# Editing a minibinder against a bacterial TPP-binding domain protein

The target was a bacterial thiamine pyrophosphate enzyme N-terminal TPP-binding domain-containing protein.

Target sequence: MKMTTEEAFVKVLQMHGIEHAFGIIGSAMMPVSDLFPAAGIKFWDCAHECNAGMSADGYTRATGKMCMAIAQNGPGITNFVTPIATAYWNHSPLLLVTPQAANKTIEQGGFQEVKQMAAFENMVCYQEEVRDPTRITEVLNRVIEKARRESAPAQINVPRDYWTR

Starting binder sequence: HISKAELIANVRRIADDLQREIDENPDEDLEGYRRLARALRELIRRYKDGEIDREEFIYSVTREMVQ

This is the structural model for those sequences.
Amino acid sequence: MKMTTEEAFVKVLQMHGIEHAFGIIGSAMMPVSDLFPAAGIKFWDCAHECNAGMSADGYTRATGKMCMAIAQNGPGITNFVTPIATAYWNHSPLLLVTPQAANKTIEQGGFQEVKQMAAFENMVCYQEEVRDPTRITEVLNRVIEKARRESAPAQINVPRDYWTR
Amino acid sequence: HISKAELIANVRRIADDLQREIDENPDEDLEGYRRLARALRELIRRYKDGEIDREEFIYSVTREMVQ
Repeated sequence: MKMTTEEAFVKVLQMHGIEHAFGIIGSAMMPVSDLFPAAGIKFWDCAHECNAGMSADGYTRATGKMCMAIAQNGPGITNFVTPIATAYWNHSPLLLVTPQAANKTIEQGGFQEVKQMAAFENMVCYQEEVRDPTRITEVLNRVIEKARRESAPAQINVPRDYWTR
Repeated sequence: HISKAELIANVRRIADDLQREIDENPDEDLEGYRRLARALRELIRRYKDGEIDREEFIYSVTREMVQ
């Protein structure tokens, strides 16, 4: 009936011609990645985030086509730092998708949700966290367009709670 | 930047895929898909005819997907 958040996300990717994703799929992104085959998006499962980011950059440099890198939420996300920095210096437009764990409800000195943004702040041309699931397509569209315009990686950070809405 | 022709083709493919789902599942209530496919095709027409520009087209398409 109503389009789910993950369906809308994938259709925006299709509109922008993003046909390849590189990364490691965990439970936080599985609702989206399950839709990739029907949408014609090829997912390249990588053993390590560094390889995923380097492969995404290499794909764009070889083809001229923008793709995405999908981070698994958790400690391994920082393994994307080197490859995203490399794409930034190579002027490669790249969509970096970082799922945010539904985590602590406490507001103690913890900027757990913000750590993923801070880690990439100086190596992306734009970053935005989706704070309202009804605006996910607006934010995604903005992030993709910024990456293309600036020829650099741009990050969308999505709380995992927003899928299947 | 994705060309105008490519952007139109991508959105038309989305509309066509929605129609295929409707046709292949006649027993399911897919009125939301039907509404979306109609909206997308109308936006394509307006964009082709110059009634809306690229930014307005993309915005309107993304907005239809969350309704």

All structures and binding outcomes here were computed, with no experimental measurements behind them.

## The binder's second helix and C-terminal tail

The edit Y33->R gave what was predicted to be a better binder. In binder helix 2, Y33 had made a hydrogen bond to target E7, and the arginine formed a salt bridge with the same glutamate. Pairing that acidic side chain with a full positive charge probably accounted for the gain. This mutant became the parent sequence, the base for further edits.

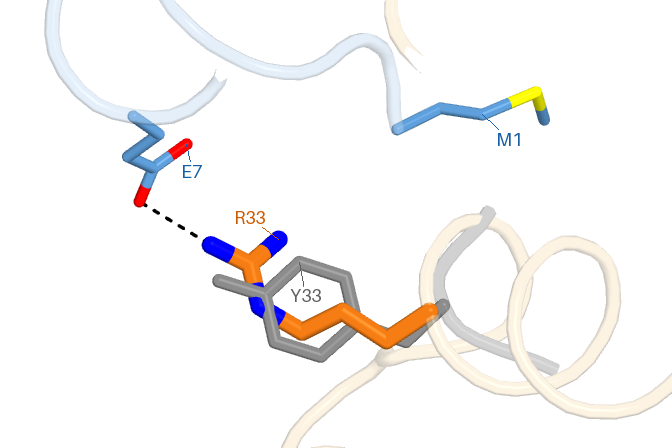
Binder edit Y33->R beside target M1 and E7, with the old side chain in gray, the new one in orange and target residues in blue. Each close-up shows one of several predicted models, with close polar atoms joined by dashes; a bond that most other predictions lack is treated as absent in the text.

When V66->R was introduced, the computed verdict was essentially no change in binding. V66, in the binder's tail, had rested against target T137, whereas the arginine only grazed T134 and T137. Binder T62 picked up a contact with T137, which may have offset the loss. The parent sequence stayed as it was.

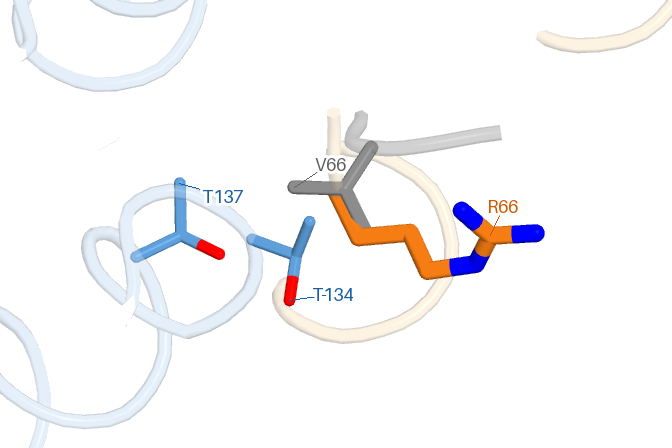
Binder edit V66->R near target T134 and T137.

The joint effect of L18->Q and V66->L on predicted binding was negative. In binder helix 1, L18 had lain against target K11, which the glutamine hardly reached, and L66 traded the valine's packing on T137 for several glancing contacts. Binder I58 and T62 made new contacts around target N141 and T137, apparently without compensating. Either edit could have been responsible, and neither was kept.

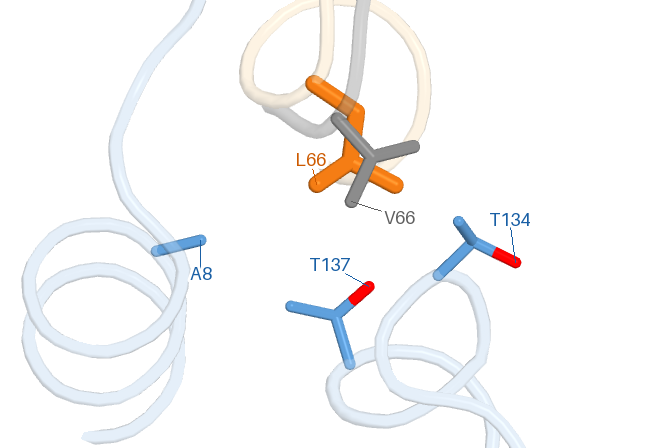
Binder edit V66->L with target A8, T134 and T137.

## The surface around target K11 and M15

After I14->R, the binder was predicted to hold the target far more loosely than the parent sequence did. I14, in binder helix 1, had nestled among target K11, Q14 and M15, and the mutant could not be placed reliably on the target. A long, charged side chain was probably a poor substitute for a compact hydrophobic one at this central spot, and I14 was retained.

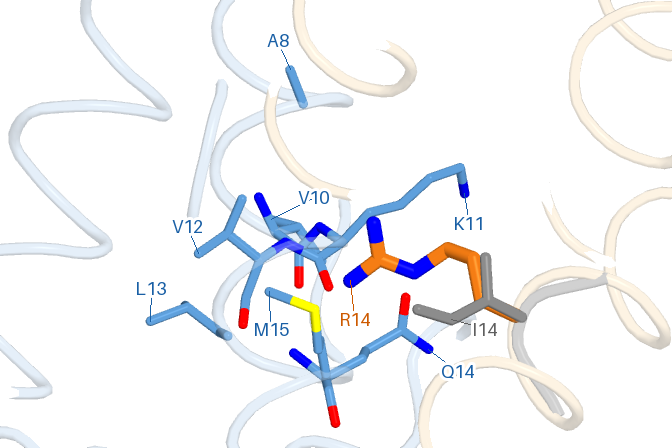
Binder edit I14->R laid onto the parent's pose, among target residues including K11, V12, Q14 and M15.

In the mutant carrying L7->W and M65->Q, modelled binding was far weaker than in the parent sequence. Binder L7 in helix 1 had touched target M15, and M65 in helix 3 had packed against target K11. No dependable bound structure emerged. The tryptophan may have been too bulky, or the glutamine too polar for the hydrocarbon stem of the lysine, but the two effects could not be separated. Both edits were dropped.

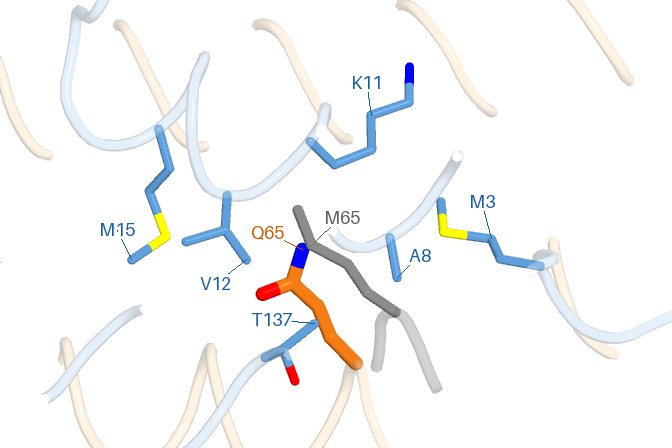
Binder edit M65->Q with target M3, A8, K11, V12, M15 and T137.

The D17->F mutant was predicted to be a much worse binder and was set aside. D17, in binder helix 1, had only brushed target Q14, yet the phenylalanine left the binding arrangement uncertain. So faint a contact did not explain so large a loss.

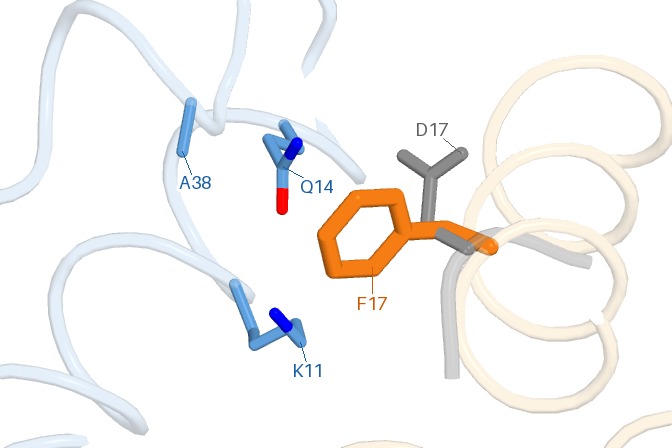
Binder edit D17->F near target K11, Q14 and A38.

## The chain ends and the helical faces

With I2->W introduced, the prediction was impaired binding. In the binder's N-terminal loop, both side chains lay against target H16 and R148, while the distant binder T62 shifted its packing from target N141 to T137. The larger ring reached no new partner, though the contacts gave no clear reason for the decline. The parent sequence kept I2.

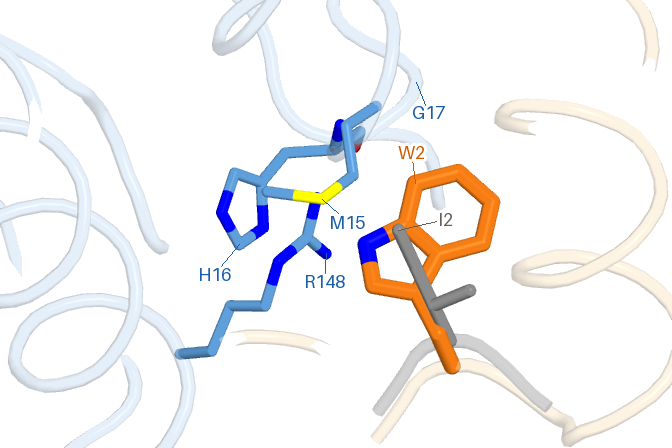
Binder edit I2->W with target M15, H16, G17 and R148.

Together, L36->V and Q67->L had a negative effect on computed binding. L36, in binder helix 2, had packed against target M3, which the shorter valine scarcely met. At the binder's last position, glutamine and leucine alike only skimmed target K2. Binder L18 and M65 gained contacts with M3, but the reduced reach at position 36 remained a plausible, unproven cause. Neither edit was carried forward.

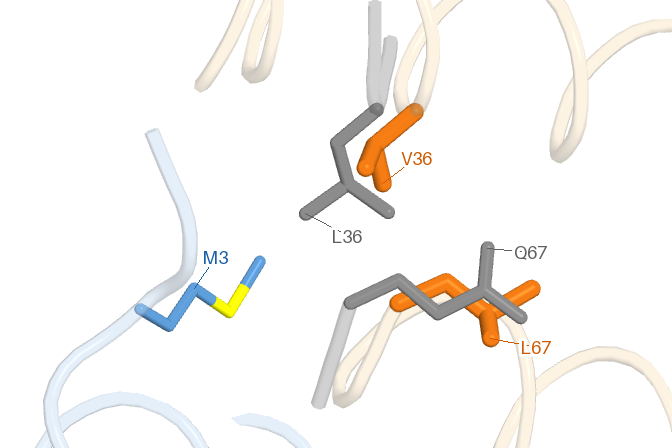
Binder edits L36->V and Q67->L, shown with target M3.

After H1->V and L7->D, the binder's expected grip was looser than that of the parent sequence. Binder position 1 had no lasting target contact in either form. The aspartate gave up the contact of L7 with target M15, and binder V11 lost its hold on that methionine too. This suggested that a charge was unwelcome beside the hydrophobic M15, although L7->D was not tested alone. Both edits were discarded.

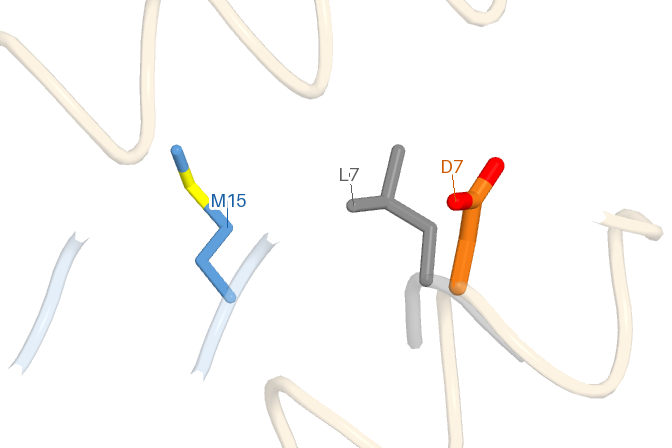
Binder edit L7->D beside target M15.

In the mutant combining R54->V and Q67->L, the predicted association was far weaker than in the parent sequence, and no trustworthy complex was obtained. R54, in binder helix 3, had formed a salt bridge with target E145 that valine could not make. Q67->L had already appeared in a mutant with a milder loss, so suspicion fell on the missing bridge, without proof. The parent sequence was unchanged.

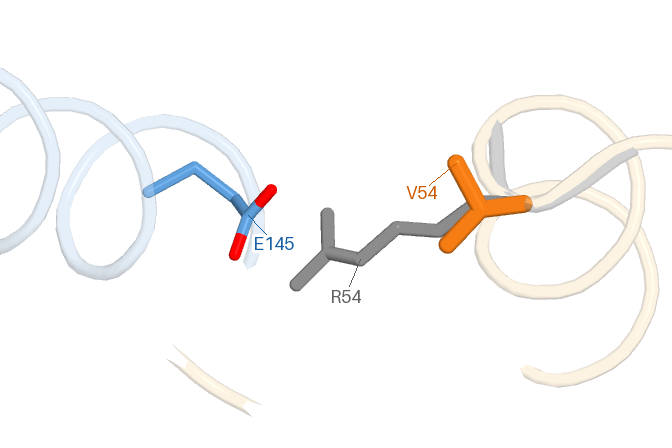
Binder edit R54->V laid onto the parent's pose, with target E145.

The edit V11->E produced a far worse binder in the prediction and was rejected. V11, in binder helix 1, had sat against target M15, and the mutant had no well-defined position on the target. Burying a carboxylate against methionine would cost it water without offering a charged partner, which was the likely problem.

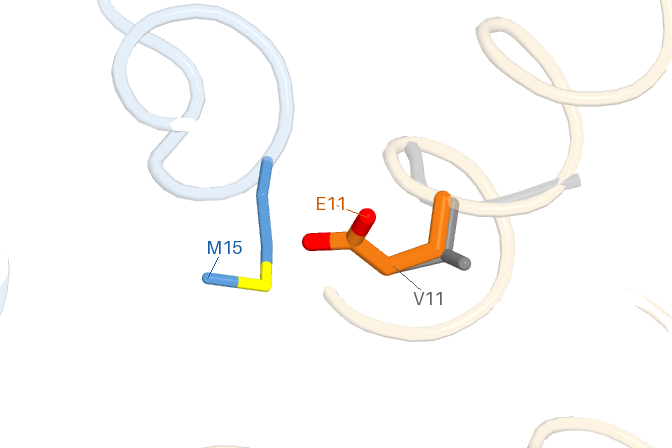
Binder edit V11->E laid onto the parent's pose, with target M15.

## The target's T137 to E145 helix and N-terminus

When T62->V and V66->R were introduced together, the computed verdict was improved binding. In binder helix 3, V62 kept the backbone hydrogen bond to target T137 and extended its packing from N141 to T137 and E138. R66 lay against target E138 and formed a salt bridge with it, despite the like charge of target R135 nearby. Binder Q67 also gained hydrogen bonds to target T5 and the backbone of M3.

V66->R alone had been neutral, so the gain appeared to need T62->V, either by itself or in partnership with the arginine. Replacing the threonine hydroxyl with a methyl group may have seated the helix so that the tail could reach its partners. Both edits entered the parent sequence.

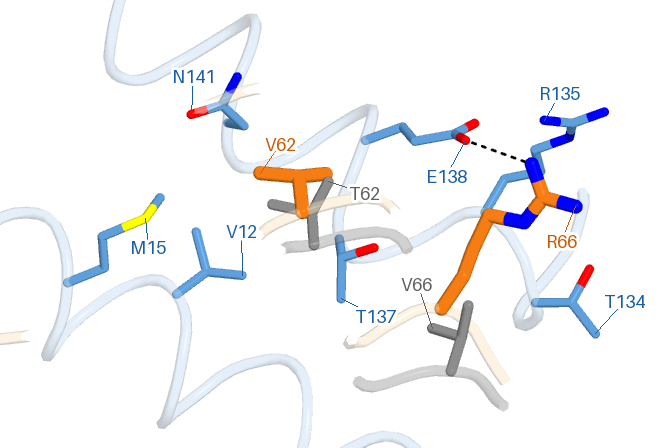
Binder edits T62->V and V66->R with target residues including R135, T137, E138 and N141.

The effect of R33->Q with R54->F on modelled binding was negative. Binder R33 had made a salt bridge to target E7 and a hydrogen bond to the backbone of M1, while binder R54 had paired with target E145. Neither replacement kept a steady contact, and binder Q67 lost its hydrogen bond to target M3. Removing two charge pairs was the probable cause, though the share of each was unknown. Both arginines stayed.

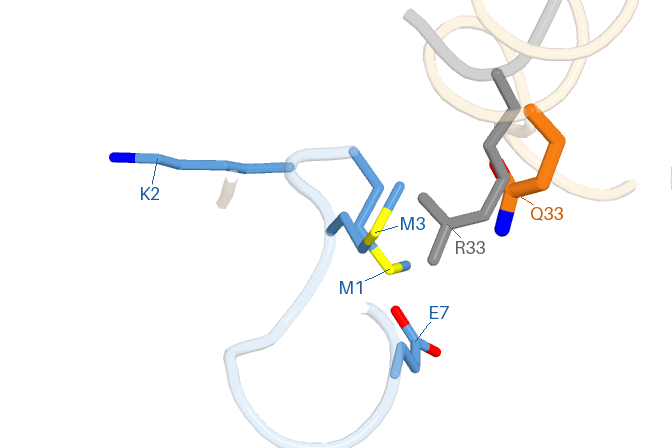
Binder edit R33->Q with target M1, K2, M3 and E7.

After R66->L, the binder was expected to hold on much more loosely than the parent sequence, and its placement became unreliable. Leucine in the binder's tail could not reproduce the salt bridge to target E138. This single edit indicated that the arginine, once a neutral addition, mattered greatly alongside V62, and R66 was kept.

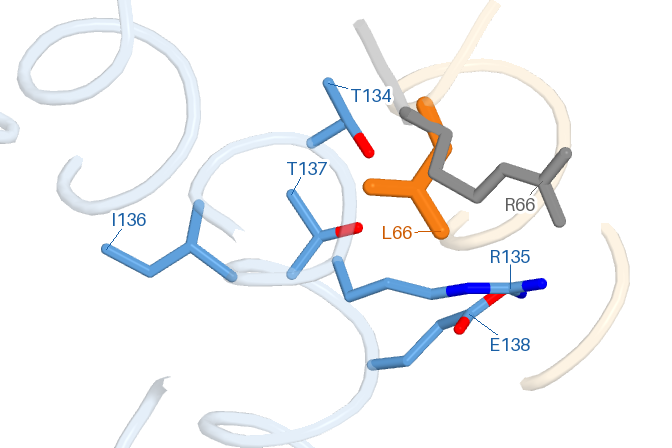
Binder edit R66->L laid onto the parent's pose, with target T134 through E138.

In the Y59->Q mutant, predicted binding was stronger than in the parent sequence. Y59, in binder helix 3, had made no persistent target contact, and the glutamine only lightly touched target N141 and E145. A smaller polar side chain may have suited this polar edge, but such slight contacts did not establish a reason. The edit joined the parent sequence.

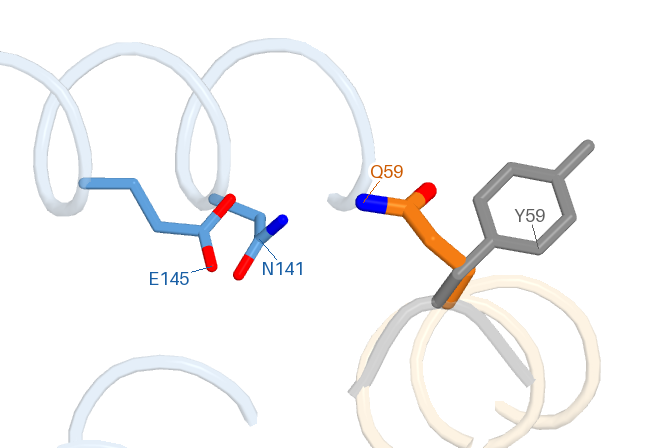
Binder edit Y59->Q near target N141 and E145.

The pair L36->E and Q67->H gave what was predicted to be a much worse binder, with no credible bound arrangement. Binder L36 had only brushed target M3 and K11. Binder Q67 had packed against target T4, T5 and T134 and made hydrogen bonds to T5 and the M3 backbone. Histidine may have broken that network, or the new charge at position 36 may have been disruptive. Neither edit was adopted.

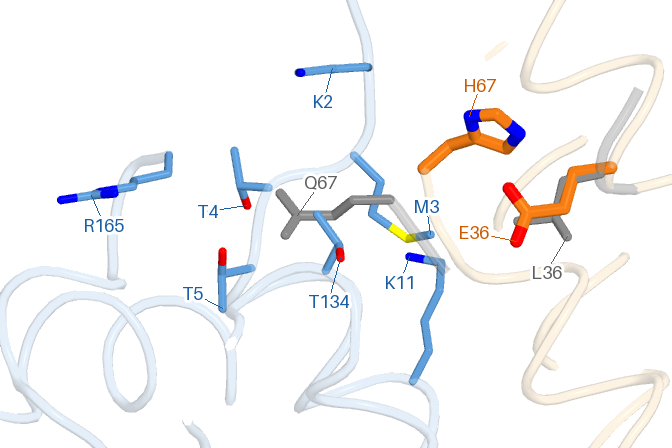
Binder edits L36->E and Q67->H laid onto the parent's pose, with target residues including M3, T4, T5, K11 and T134.

## The interface as a whole

The best design carried Y33->R, Y59->Q, T62->V and V66->R. It was predicted to bind far better than the starting design, and its interface was modelled with confidence.

Final binder sequence: HISKAELIANVRRIADDLQREIDENPDEDLEGRRRLARALRELIRRYKDGEIDREEFIQSVVREMRQ

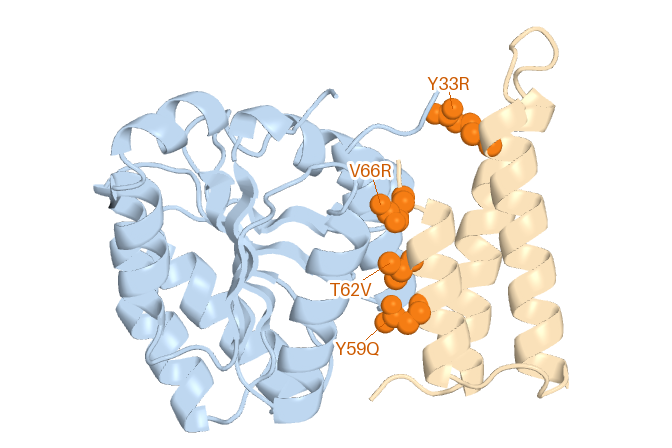
The whole final complex, with the target in pale blue, the binder in pale orange and the side chains that differ from the start as orange spheres.

The predictions favored a hydrophobic center around target K11, V12 and M15, supplied by binder V11, I14, L18, V61 and M65, with binder N10 hydrogen bonding to the M15 backbone. They preferred isoleucine to tryptophan at binder position 2, against target H16 and R148. Alongside R66, they preferred valine to threonine at position 62, against target T137, E138 and N141.

Around that center, they favored arginines facing target glutamates: binder R33 for E7 and, with V62 present, R66 for E138. Glutamine suited binder position 59 and supplied hydrogen bonds at 67. Both mutants that replaced R54 fared worse, although each carried a second edit and its bridge to target E145 was not among the final contacts.

The predictions argued against charges at binder positions 11 and 14, phenylalanine at 17 and leucine at 66. Less certainly, because the edits came in pairs, they also discouraged replacing L7, L18, L36, M65 or Q67.